The target is the bacterial tRNA nuclease CdiA C-terminal domain-containing protein.

Target sequence: MSKKYEVVVKTDLIDSPHDHEMTAAVILAHHFKTNVIFLRPERKKTPDIEANGTKWEVKSPKGDGRKTIDNNLRTARKQSHNIVIDLRRAKLHQKKAEARIRYYLASGPHDIKRLKIITKARKIIDIL

Starting minibinder: MRLLYEVIAEVERSKGVRLRISEDRLRRVWRLVEERVKSMSREEAKRYIKRALFSKGPFPLSLQ

All structures and binding outcomes here are computed predictions, not measurements.

Round 1 swaps binder R20→Y, which is predicted to weaken the interaction with the target. R20 sits in the binder's strand, pairing its backbone with target V7 and V9, resting against V8 and forming a salt bridge with E6. The variant has no reliable pose, plausibly because neutral tyrosine cannot supply that salt bridge.

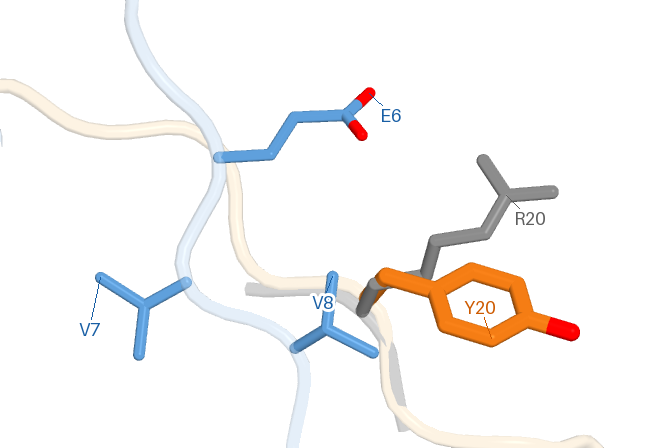
R20→Y beside target E6, V7 and V8, with the old side chain gray, the new one orange and target residues blue. Dashes in these pictures mark polar contacts in a single prediction; the discussion ignores those that don't recur across predictions.

Round 2 tries R25→Q in binder helix 2, and there is reason to expect weaker binding. Arginine hydrogen-bonds to target S16 and the backbone of T11 and D12, and lies against L13. Shorter glutamine may be unable to span this loop, though its placement is too uncertain to tell.

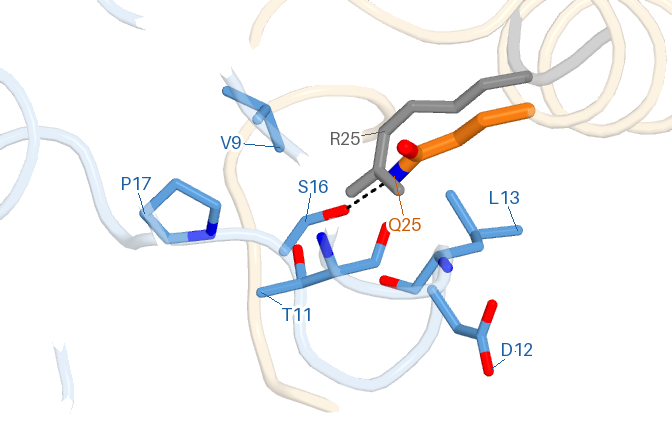
R25→Q with target T11, D12, L13 and S16.

In round 3, the computed effect of K50→F in binder helix 3 is favorable. Lysine only grazes target D19, whereas phenylalanine settles against it. The gain seems to come from a broader contact surface, which here outweighs a nearby positive charge. F50 joins the baseline, the best design so far.

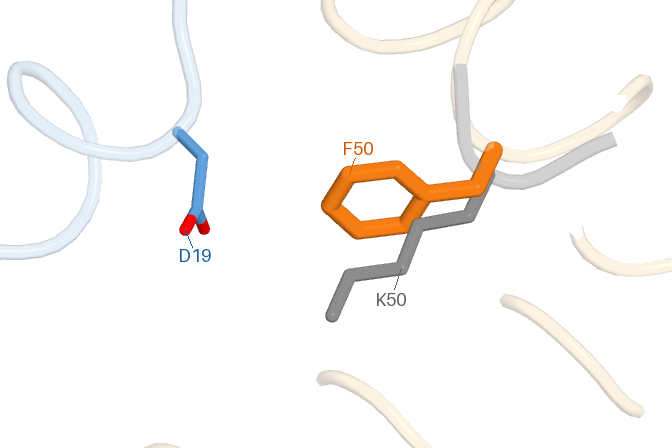
K50→F with target D19.

With R25→N in round 4, the binder is expected to bind much less tightly. No dependable pose emerges. Asparagine is shorter still than glutamine and probably cannot reproduce arginine's hydrogen bonds across target T11, D12 and S16.

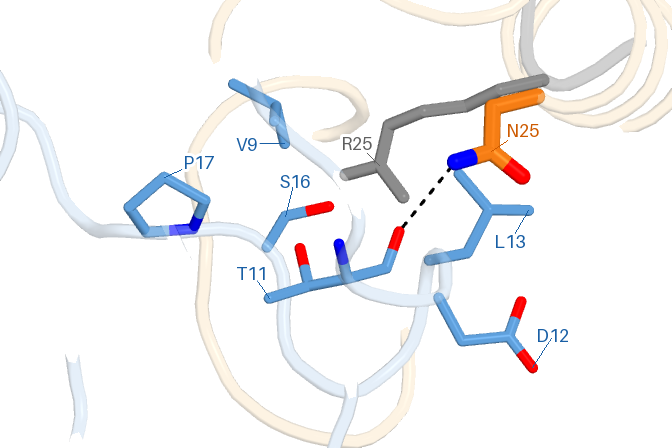
R25→N with target T11, D12, L13 and S16.

Round 5 combines R25→N with K56→R, and the pair is predicted to weaken the interaction greatly. K56, in a binder loop, forms a salt bridge with target E21, hydrogen-bonds to the S16 backbone and touches D15 and H18. The pose is again uncertain. Since R25→N fares badly alone, this says little about R56, except that it offers no rescue.

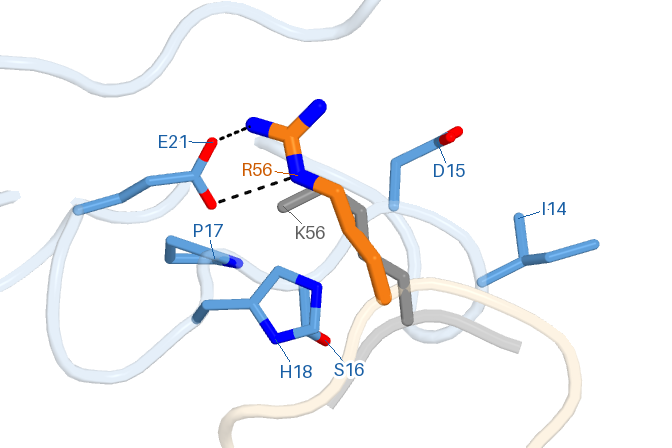
K56→R with target D15, S16, H18 and E21.

Round 6 makes K15→L in binder helix 1, and binding should be far weaker by prediction. Lysine does double duty against a target helix: its carbon chain lies on M22 and V26, while its amine forms a salt bridge with D19 and a hydrogen bond with T23. Leucine offers only the hydrophobic part, which may explain why no convincing pose is found.

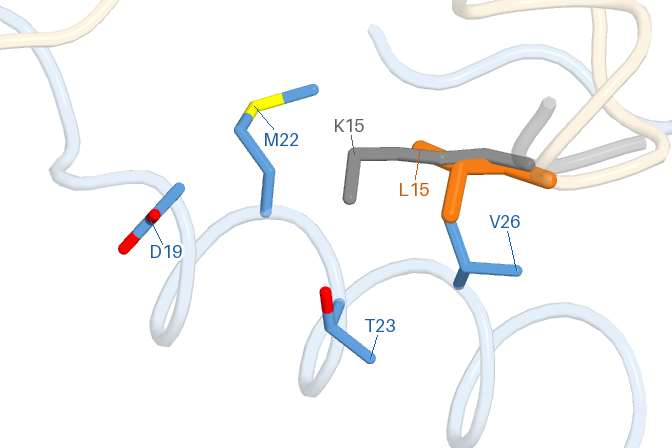
K15→L with target D19, M22, T23 and V26.

Round 7 pairs R25→N with P60→I, and the modelled effect on binding is favorable. N25 retains only the hydrogen bond to the target T11 backbone. In binder helix 4, where proline had no lasting contact, I60 rests on target L13 and I14. Elsewhere, binder L19 gains contact with target M22, R20 with E6, and F54 a backbone hydrogen bond with D19, while K56 loses its bond to the S16 backbone.

R25→N alone is damaging on this same baseline, so I60 appears to make the difference, perhaps by giving the target loop a hydrophobic anchor. P60→I is not tested alone, and both swaps are carried forward.

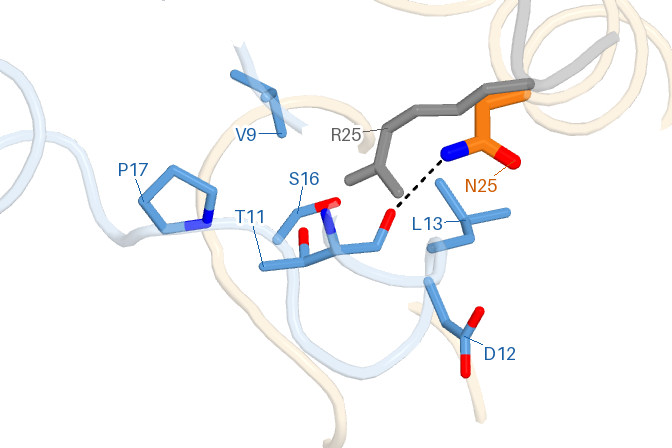
R25→N with target T11, D12, L13 and S16.

With R20→H and K56→R in round 8, the binder is expected to bind much less tightly. H20 preserves the backbone pairing with target V7 and V9 and the contact with V8, but loses E6, salt bridge included. R56 keeps target E21 and H18 but leaves S16. The swaps cannot be separated, although losing E6 fits the result with tyrosine in round 1.

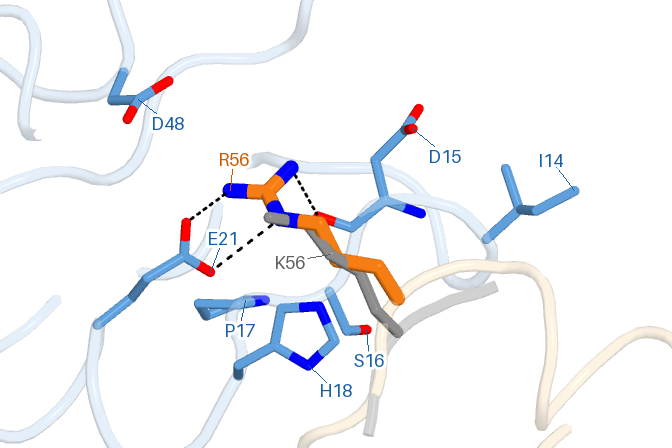
K56→R with target S16, H18, E21 and D48.

Round 9 brings A52→I to binder helix 3, which is predicted to weaken the interaction sharply. Alanine just brushes target L13. Isoleucine makes no consistent target contact, and binder F54 loses its backbone hydrogen bond with target D19. The larger, branched side chain may nudge the helix out of position.

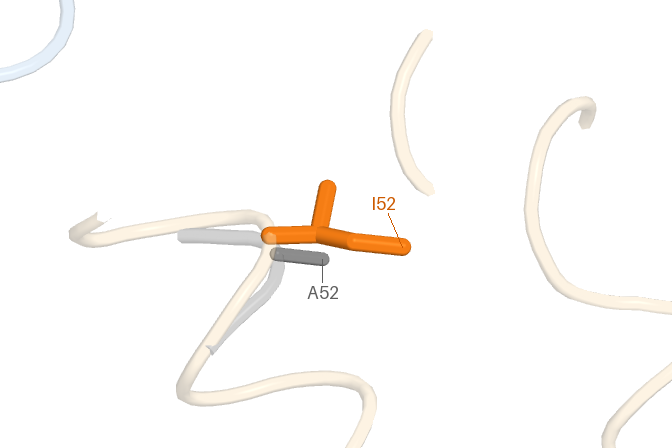
A52→I, with no target residue near enough to draw.

For V37→I in round 10, there is reason to expect binding that is neither stronger nor weaker. Neither side chain at this site in binder helix 2 has lasting contact with the target, so the extra carbon has little to offer. The baseline keeps V37.

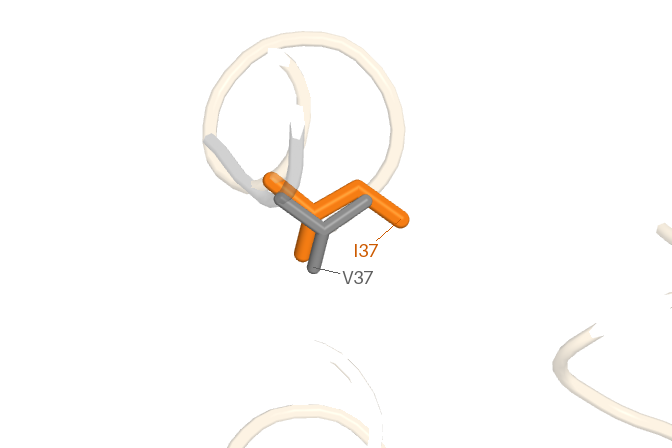
V37→I, with no target residue in drawing range.

Round 11 tests V29→L, also in binder helix 2, and its computed effect is favorable. Both residues lie against target L13, so the contacts alone do not explain the gain. Leucine's longer reach may give a snugger fit, and it generally suits helices better than valine. L29 enters the baseline.

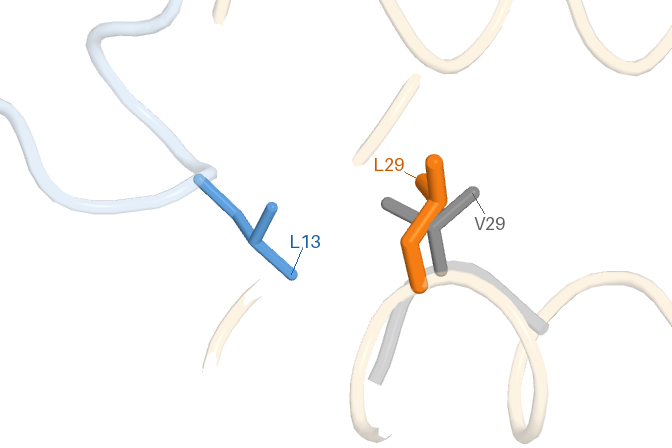
V29→L with target L13.

With L53→I in round 12, the binder is expected to bind far less tightly. L53, in binder helix 3, only skims target S16 and P17, yet the variant has no trustworthy pose. Such light contacts do not account for the loss; leucine's shape may matter to the binder's own fold.

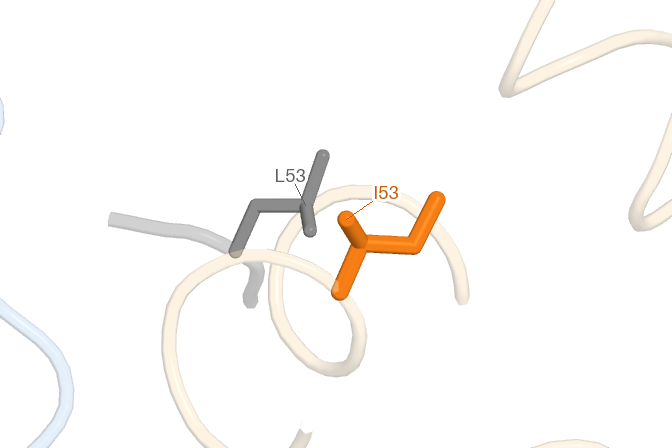
L53→I, with no target residue close enough to show.

Round 13 reverses a charge with R2→E, which is predicted to leave the interaction about as it is. Neither residue, at the start of binder helix 1, engages the target steadily. R2 stays.

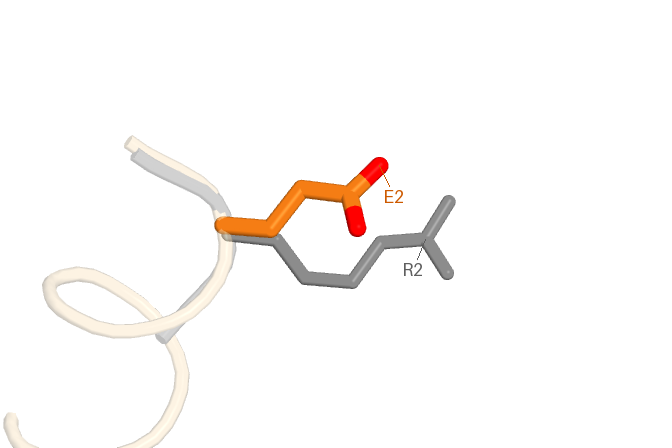
R2→E, with no target residue near enough to draw.

Round 14 makes R28→Q in binder helix 2, and expected binding is about the same. Both side chains lean on target L13, suggesting that their carbon stems matter more than the charge. Binder K56 picks up contacts with target S16 and P17 without a clear benefit, and the baseline keeps R28.

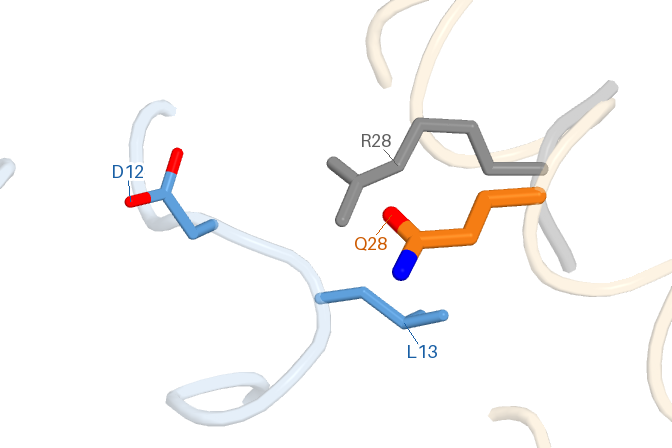
R28→Q with target D12 and L13.

In round 15, the modelled effect of binder N25→A is strongly unfavorable. Asparagine hydrogen-bonds to the target T11 backbone and sits against L13; alanine loses the bond and hardly reaches L13. New contacts, from binder L19 to target V7 and from the L53 and S55 backbones to target S16, do not compensate. Even with I60 present, position 25 appears to need a hydrogen-bonding side chain.

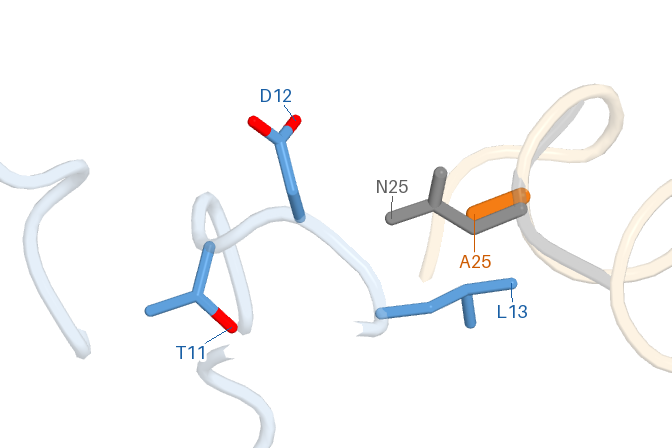
N25→A with target T11, D12 and L13.

With binder L53→E in round 16, binding is expected to be much less tight. Leucine's light touch on target S16 and P17 gives way to an unresolved pose. Both a charged residue and leucine's own isomer fare badly here, which points to a need for its particular shape as well as, perhaps, its hydrophobicity.

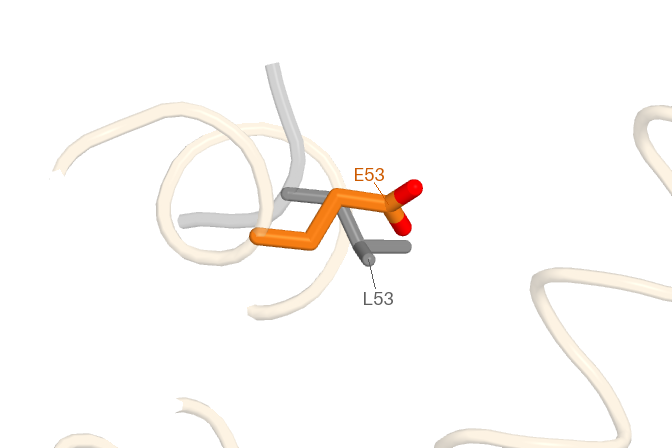
L53→E, with the variant laid onto the earlier design's pose and no target residue in drawing range.

Round 17 combines S55→L and I60→V, together predicted to weaken the interaction greatly. In its binder loop, S55 brushes target L13, S16, P17 and H18, while L55 brushes only H18. Shorter V60 loses isoleucine's hold on target L13. Added contacts from binder L19 to target V7 and K56 to target S16 do not offset this. Either swap could be responsible.

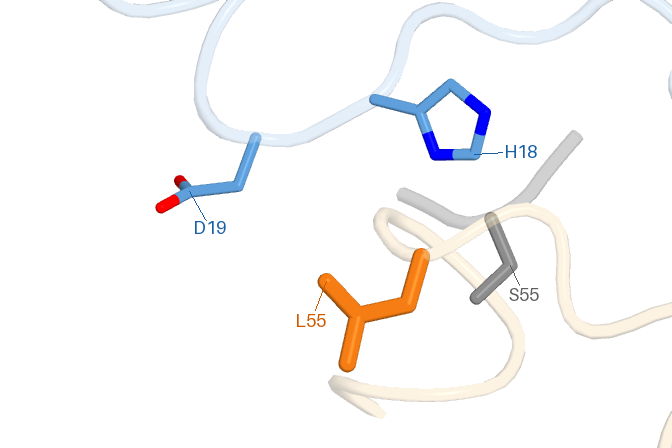
S55→L with target H18 and D19.

Round 18 tries G57→W in binder helix 4, and there is reason to expect far weaker binding. Glycine makes a backbone-to-backbone hydrogen bond with target I14. Tryptophan has no stable target contact, and binder I60 also comes off target L13. The close approach probably leaves no room for a bulky side chain.

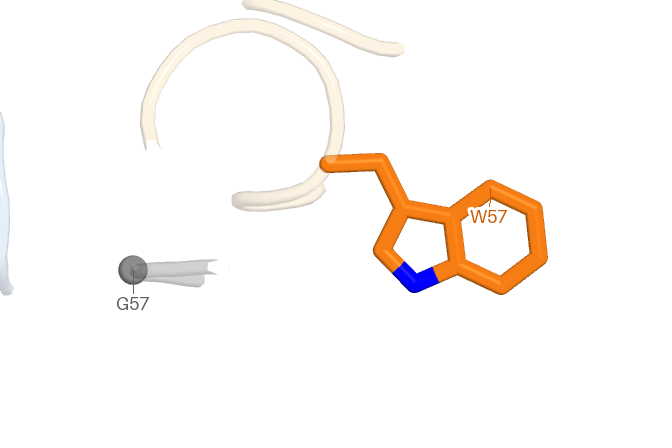
G57→W, with the old binder laid onto the new pose and no target residue close enough to show.

The best design is the baseline from round 11, carrying R25→N, V29→L, K50→F and P60→I. It is predicted to bind far better than the start, with a confidently modelled interface.

Final minibinder: MRLLYEVIAEVERSKGVRLRISEDNLRRLWRLVEERVKSMSREEAKRYIFRALFSKGPFILSLQ

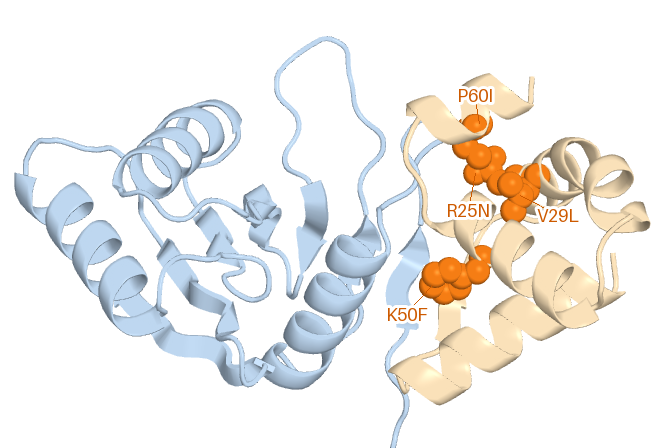
The final complex, with the target pale blue, the binder pale orange and side chains that differ from the start as orange spheres.

For this target, the predictions favor a binder that holds a strand edge, a loop and a helix together. Along the strand, binder R18 and R20 pair their backbones with target Y5, V7 and V9, flanked by hydrophobic V17 and I21, and position 20 favors a positive side chain that reaches target E6.

At the loop, target L13 and I14 favor hydrophobic cover from binder L29, I60 and L61, with R28 alongside. Binder position 25 favors a hydrogen-bond donor for the target T11 backbone, though asparagine serves only in company with I60. Glycine at binder position 57 allows backbone pairing with target I14.

Around the helix, the predictions favor binder K15 bridging to target D19 and K56 to target E21, with F50, F54 and L19 covering target D19 and M22. They argue against removing the charge at binder positions 15 or 20, shrinking 25 to alanine, adding bulk at 52 or 57, or replacing L53, slight as its target contact is. The swaps tried away from the interface, at binder positions 2 and 37, bring no predicted gain.